# Shaping a two-helix minibinder against a deaminase

The target is a eukaryotic 2-iminobutanoate/2-iminopropanoate deaminase: MTSLIKKVIGTAKAPKAIGPYSQAVLVDKTIYISGQVGRDPASGQLVPGGVVEETKQALNNIGEVLKAANCNFTNVVKTTVLLADINDFGTVNEVYQQYFKSNFPARAAYQVSALPMGARVEIEAVAVTGPLTTALP

The starting design is a 66-residue minibinder: SSELKERILDRIYSRLFEIAWRIERRLYRAARRAGTKAARRRAARLVRAVYRIAGQIFLRARRALQ

Structure prediction before any mutation:
């Protein structure tokens, strides 16, 4: 029996990990991407502009991690959207659909009592490497 | 050298955000003990300010080493 390889994925173009986690982990063909808040990669600060700008930055951070694994948003099969306030979900969706345009990933979205850094939104993703073909029923 | 400057900046970054994280934990623990939505919202505002200050200090340090 051959063991699977766990590959740590990272890039300086996404915010540096500041705790006991990796930016992403690849096992077989599946990429598990840590939750991203709207942190600027250079300063580590949450970007100004509220939930809209935080959502853009969180998704851009996910995009850089995907790029480091030779993937893009079409490789994403699952997302989880964590909200500081459920009333922001519509606004988050408007930004989200600029990144996920068709054949959307499976998704959960819900409010939590607090997010790291006082963020308004956090998004995590699961992706699968290689070209994907969508099979319609 | 450019390599030494980057190592120094990495250490400053890590230290600032570790301090901010400790303050964050303390603020959210206090808000949890209070048990109200208002306490949680206040804690979130203070946490955002702490991280903003940490980032500003880091950016100043980076400018100083250029």
């Amino acid at each position: 029996m051959t063991s699977l390889i766990k590959k740590v994925i990272g890039t300086a173009k996404a915010p540096k990990a500041i705790g006991p986690y990796s930016q992403a982990v690849l096992v077989d063909k599946t990429i598990y991407i840590s939750g991203q808040v709207g942190r600027d990669p250079a300063s580590g600060q949450l970007v100004p502009g509220g939930v809209v700008e935080e959502t853009k930055q969180a998704l851009n951070n996910i995009g850089e991690v995907l790029k480091a694994a030779n993937c893009n948003f079409t490789n994403v099969v699952k997302t989880t959207v964590l909200l500081a306030d459920i009333n922001d979900f519509g606004t988050v969706n408007e930004v989200y659909q600029q990144y996920f345009k068709s054949n959307f990933p499976a998704r959960a979205a819900y409010q939590v009592s607090a997010l790291p850094m006082g963020a308004r939104v956090e998004i995590e993703a699961v992706a699968v490497t290689g070209p994907l073909t969508t099979a319609l029923p | 050298s450019s390599e030494l400057k980057e190592r120094i900046l990495d250490r400053i970054y890590s230290r600032l955000f570790e301090i901010a994280w400790r303050i964050e934990r303390r603020l959210y623990r206090a808000a949890r003990r209070a048990g109200t939505k208002a306490a949680r919202r206040r804690a979130a505002r203070l946490v955002r300010a702490v991280y903003r200050i940490a980032g500003q200090i880091f950016l100043r340090a980076r400018r100083a080493l250029q």

The site consists mostly of loops, including the target's Lys16 and Ile18, its Arg39 to Leu46 stretch and its Ser113 to Arg120 stretch. Helix 1 of the binder meets it with Asp10, Tyr13, Phe17, Glu24 and Tyr28, and helix 2 with Arg40, Val47, Arg48, Tyr51, Arg52 and Leu59.

The structures here are computed, so every effect on binding is a prediction, not a measurement. Each mutant is compared with its parent, the best design so far. Residues belong to the binder unless assigned to the target.

## Helix 2 and the target's Gln45

With Tyr51Glu + Arg52Tyr, the binder is predicted to grip the target far worse. In the parent, Tyr51 rests against target Met117 and Arg52 makes a backbone hydrogen bond with target Gln45. The mutant has no reliable modelled pose. Putting a charge beside methionine is plausibly costly, but the two substitutions cannot be separated.

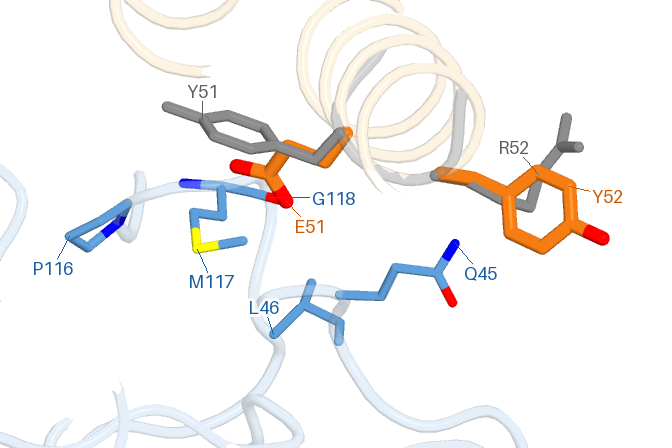
Tyr51Glu + Arg52Tyr overlaid on the parent's pose near target Gln45 and Met117, with old side chains gray, new ones orange and target residues blue. Only one of the repeated predictions is pictured each time, with dashes for its possible hydrogen bonds; a bond that most other predictions lack is treated as absent in the text.

Arg41Glu + Arg52Glu: predicted binding improves over the parent. Arg41 has no lasting contact, whereas Glu41 forms a salt bridge with target Arg120. Glu52 gives up the hydrogen bond and only grazes target Gln45. The new charge pair is a likely explanation, though neither change is tested alone. This mutant becomes the parent.

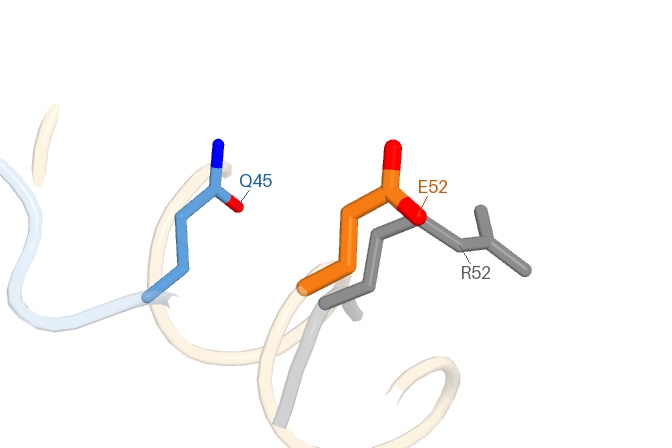
Arg52Glu beside target Gln45.

## The aromatic face and the Met117 backbone

The Phe17Trp + Tyr51Trp mutant's predicted affinity decreases. Trp17 keeps the contact with target Ile18 but not with target Gly44, while Trp51 still lies against target Met117. Elsewhere, Tyr13 leaves target Lys16, Leu59 leaves target Ser43, and Glu41 nears the like-charged target Asp85. The larger rings may shift the whole binder.

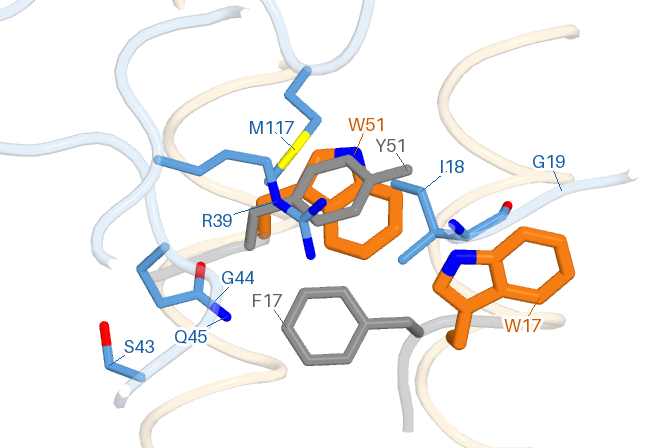
Phe17Trp + Tyr51Trp with target Ile18, Gly44 and Met117.

With Glu24Pro, the modelled grip is far weaker, and no dependable pose emerges. The parent's Glu24 hydrogen-bonds to the backbone of target Met117. Proline cannot offer that side-chain bond, and it also tends to disrupt helices.

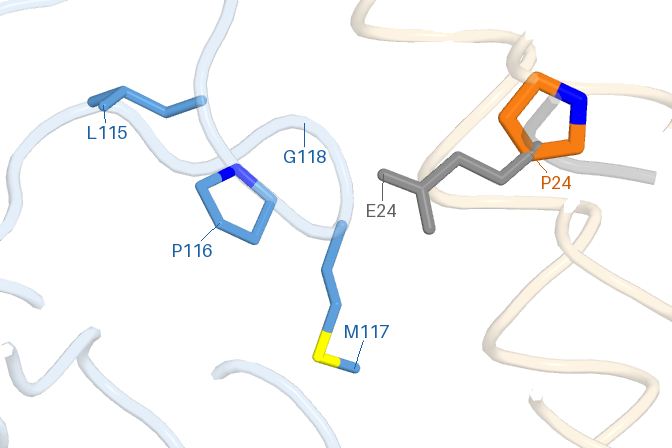
Glu24Pro by target Leu115 to Gly118.

Tyr13Asn: predicted binding deteriorates. Tyrosine lays its ring against target Lys16 and Ile18 and hydrogen-bonds to target Arg39. Asparagine is polar too, but apparently too short, and it holds no contact. Phe17 and Leu59 also slip off target Gly44 and Ser43, respectively.

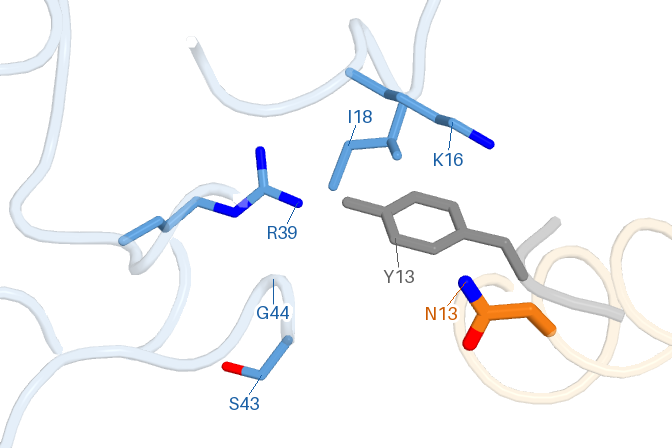
Tyr13Asn with target Lys16, Ile18 and Arg39.

The expected affinity of Phe17His + Glu41Gln falls sharply. His17 still meets target Ile18 but loses target Gly44, and neutral Gln41 loses the salt bridge to target Arg120. A more polar ring and a missing charge could each contribute.

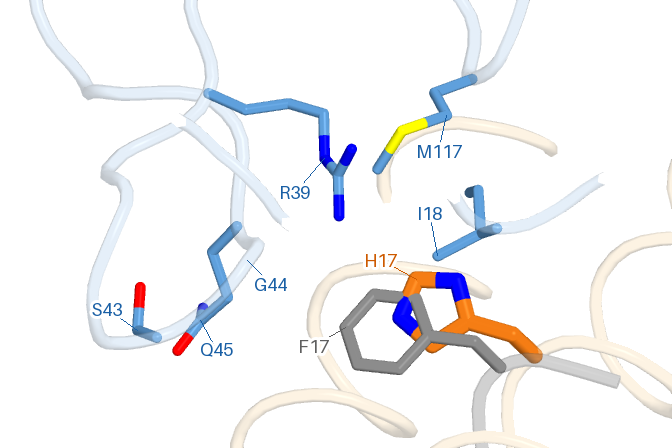
Phe17His near target Ile18 and Gly44.

## The edges of the interface

With Ser14Arg + Ile57Ser, the binder is predicted to hold the target better. Ser14 has no stable partner, but the longer Arg14 hydrogen-bonds to the backbone of target Ala17 and leans on target Ile18. Position 57 makes no lasting contact either way, and Arg48 stops packing against target Gly118. The contacts point to Arg14, without isolating it. Both substitutions are carried forward.

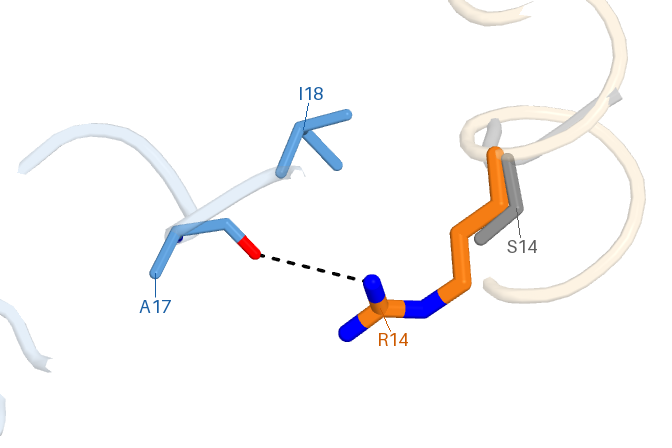
Ser14Arg with target Ala17 and Ile18.

Ala44Ile + Phe58Asp: computed binding deteriorates greatly. Ile44 presses on target Gly118, which alanine only brushes, while Asp58 loses phenylalanine's faint contact with target Ala42 and Ser43. Glu24 gains packing on target Pro116, and Arg40 gains hydrogen bonds to the backbone of target Ala84 and Ser113. However, Tyr13, Gln56 and Leu59 lose their hold on the target's Ser43 to Gln45 segment. The binder may be tilting, so that gains at one end cost it the other.

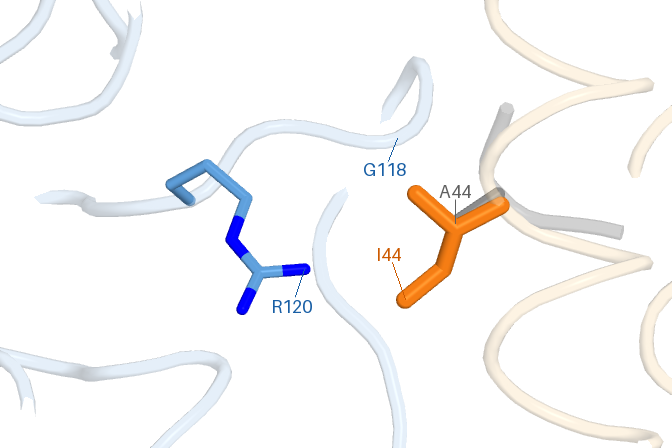
Ala44Ile beside target Gly118 and Arg120.

## The core of the interface

The Arg48Leu mutant's predicted affinity drops steeply, and its placement on the target is uncertain. The parent's Arg48 lies along target Leu46 and forms a salt bridge with target Glu54. Leucine keeps hydrocarbon character but lacks the reach and the polar tip, either of which may matter.

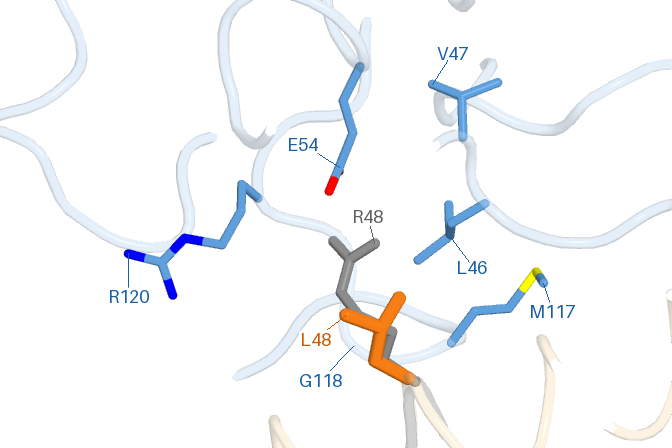
Arg48Leu overlaid on the parent's pose near target Leu46, Glu54 and Gly118.

With Val47His, the predicted grip is far worse. Valine sits against target Met117, whereas the mutant yields no trustworthy pose. A polar ring probably suits this nonpolar contact poorly in both shape and chemistry.

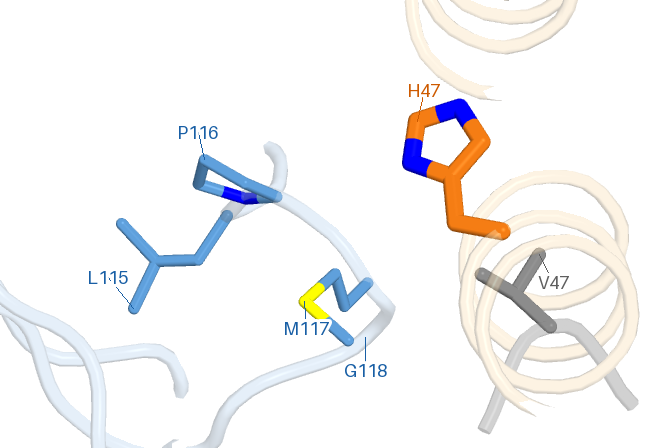
Val47His near target Met117 and Gly118.

Phe17Ala + Val47Tyr: modelled binding deteriorates severely, again without a settled pose. Alanine removes the ring that covers target Ile18 and Gly44, while tyrosine puts a large ring where valine meets target Met117. A gap at one position, crowding at the other, or both could be responsible.

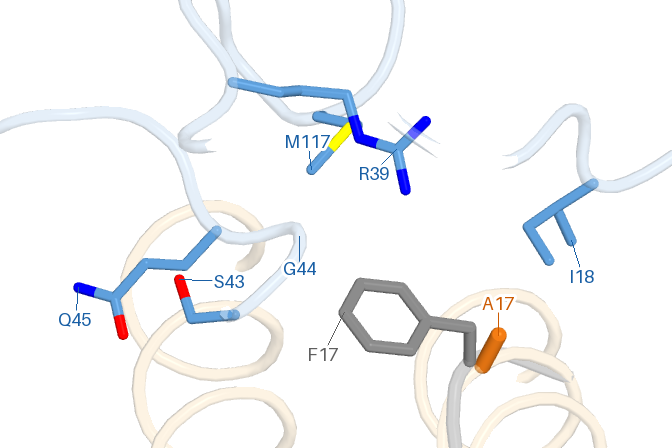
Phe17Ala overlaid on the parent's pose near target Ile18 and Gly44.

Predicted affinity is far lower for Tyr13Arg. Arginine still touches target Lys16, but brings a positive charge close to it and loses tyrosine's contacts with target Ile18, Gly44 and Arg39. The Asp10 salt bridge to target Lys16 and the Arg14 bond to target Ala17 also vanish. Taken with asparagine, this suggests that neither polarity nor length replaces tyrosine's uncharged ring and hydroxyl.

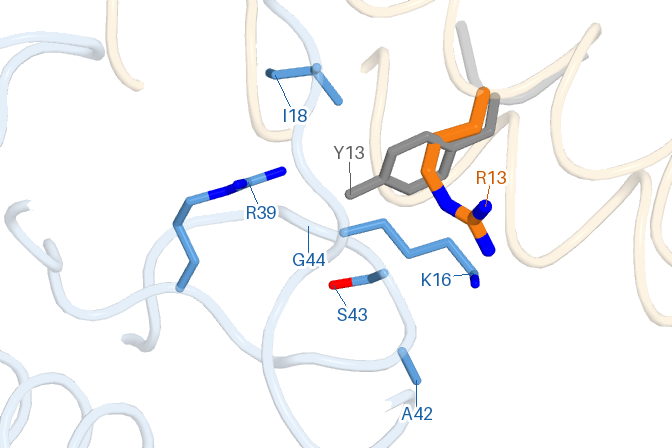
Tyr13Arg among target Lys16, Ile18, Arg39 and Gly44.

With Val47Ile, the binder is expected to grip better, and this mutant becomes the parent. Isoleucine keeps valine's branched, nonpolar shape and its contact with target Met117. The extra carbon probably fills the space more snugly, without the bulk of a ring. Arg48 regains packing on target Gly118 and loses its salt bridge to target Glu54, so that bridge alone is unlikely to explain the value of arginine there.

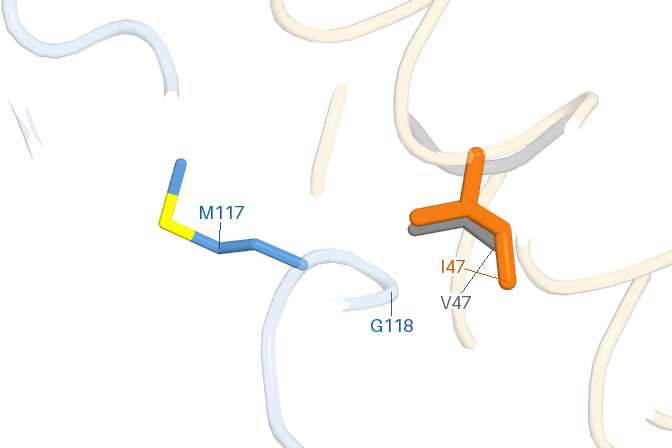
Val47Ile with target Met117 and Gly118.

## Outer positions and the Gly118 contact

Glu18Arg + Ala34Glu: predicted binding holds about steady. Neither helix 1 position engages the target before or after, which probably explains why the changes in charge matter so little. The parent is retained.

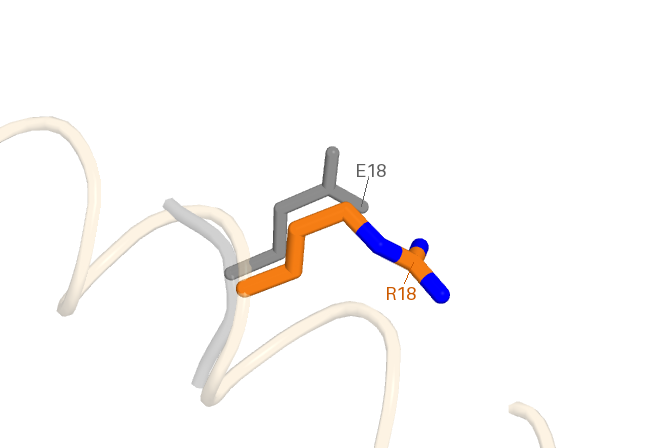
Glu18Arg, with no target residue near enough to draw.

The Lys37Glu + Ala44Leu mutant's computed affinity decreases. Reversing the charge at position 37 removes a salt bridge with target Asp85. Leu44, though larger, only skims target Gly118, where this parent's alanine packs. Tyr28 loses its bond to the backbone of that glycine, and Arg40 leaves target Ser113. Position 44 may have little room, although both of its enlargements come with a second substitution.

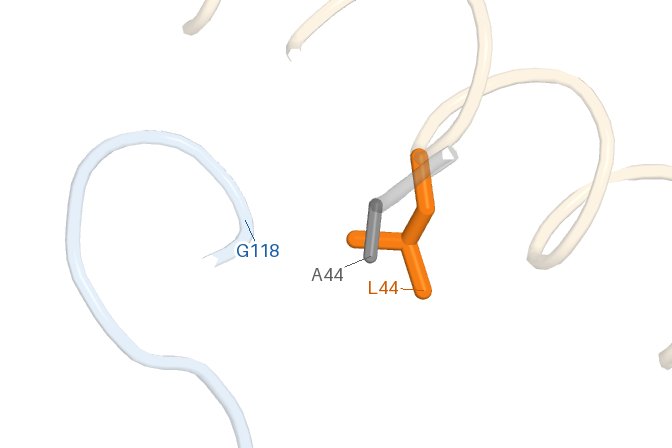
Ala44Leu beside target Gly118.

## Helix 1 against the target's loops

With Glu24Leu, the predicted grip is far weaker and no convincing pose is found. Leucine cannot reproduce the glutamate's hydrogen bond to the backbone of target Met117. Since leucine is comfortable in helices, the missing bond offers a better shared explanation for this mutant and the proline one than helix disruption does.

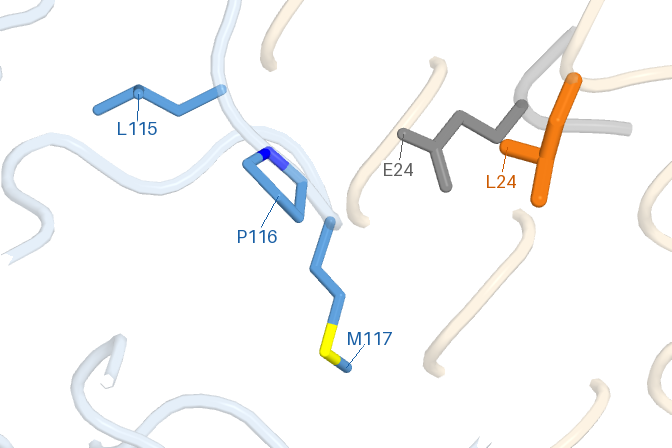
Glu24Leu by target Leu115 to Met117.

Phe17Leu + Glu52Leu: predicted binding deteriorates greatly. Leu17 lies against target Ile18, whereas this parent's phenylalanine meets target Gly44. Leu52 packs against target Gln45, which glutamate hardly reaches, but Gln56 loses its hydrogen bond to that residue and Tyr13 leaves target Gly44. Added nonpolar contact apparently does not make up for the losses along this loop.

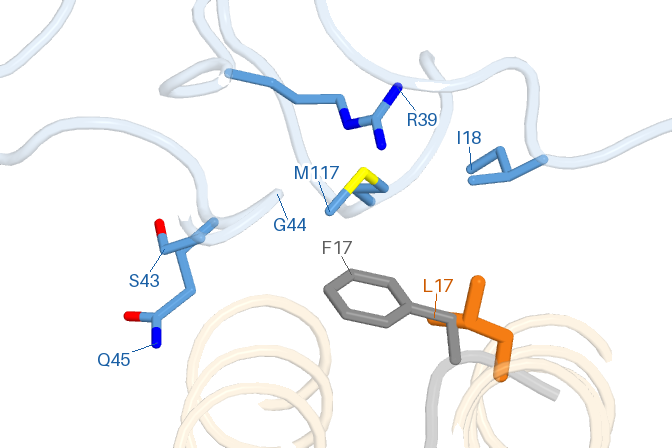
Phe17Leu near target Ile18, Gly44 and Gln45.

The Glu24Ile mutant's modelled affinity plunges, and its pose cannot be established. Like proline and leucine, isoleucine has no side-chain group to bond with the backbone of target Met117. The shared result suggests that the position needs a polar partner for that backbone.

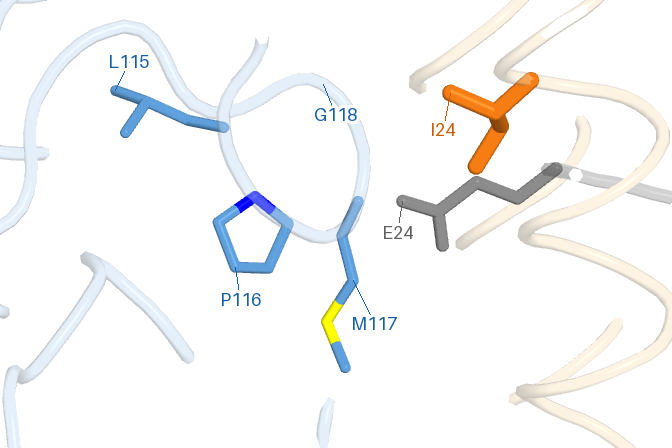
Glu24Ile by target Leu115 to Gly118.

With Asp10Glu + Phe17Gln, the binder is predicted to grip far worse. Glu10 keeps the charge yet loses the salt bridge to target Lys16. Gln17 leaves target Gly44 and only brushes target Ile18. Tyr13 loses its packing on target Lys16 and Gly44, and Leu59 on target Ser43. Even a conservative substitution can break a contact, though the cost cannot be divided between these two.

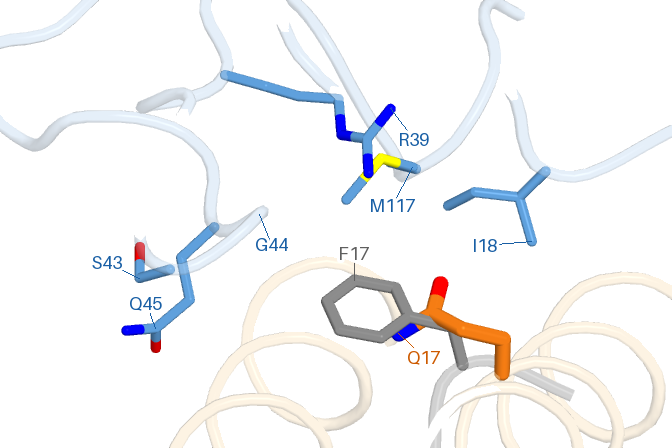
Phe17Gln near target Ile18 and Gly44.

## What the target asks of a binder

The best design carries Ser14Arg + Arg41Glu + Val47Ile + Arg52Glu + Ile57Ser. It has a confidently modelled interface and is predicted to bind far better than the starting design.

Its sequence is: SSELKERILDRIYRRLFEIAWRIERRLYRAARRAGTKAARERAARLIRAVYEIAGQSFLRARRALQ

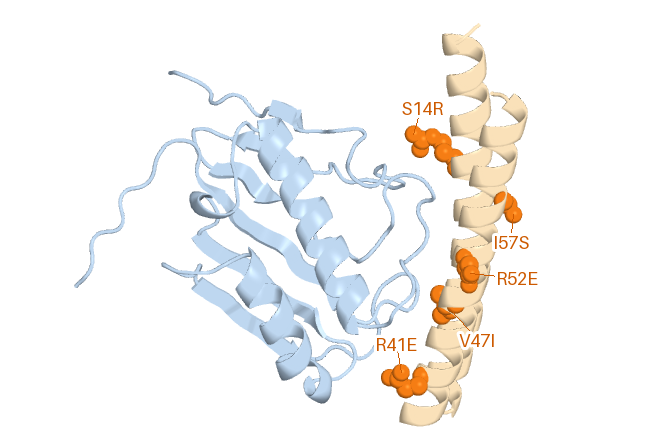
The whole final complex, with the target pale blue, the binder pale orange and side chains that differ from the start as orange spheres.

Around the target's Met117 loop, the predictions favor a branched nonpolar residue at position 47, with isoleucine the best tried, and hydrogen-bonding glutamate at 24. They also favor long, polar-tipped arginine at 48. Tyr28 and Tyr51 complete this patch, and small Ala44 appears to suit target Gly118.

Near target Lys16 and Ile18, the predictions favor tyrosine at 13 and probably arginine at 14 and phenylalanine at 17. Every replacement of Phe17 loses the contact with target Gly44 or the pose altogether, though none is tested alone. Around the edges, complementary charges appear useful: Asp10 for target Lys16, Lys37 for target Asp85 and Glu41 for target Arg120.

The predictions argue against nonpolar residues at 24, rings at 47, leucine at 48, and a short or positive side chain at 13. More tentatively, they discourage bulk at 44 and any added contact that pulls the binder off the target's Ser43 to Gln45 segment.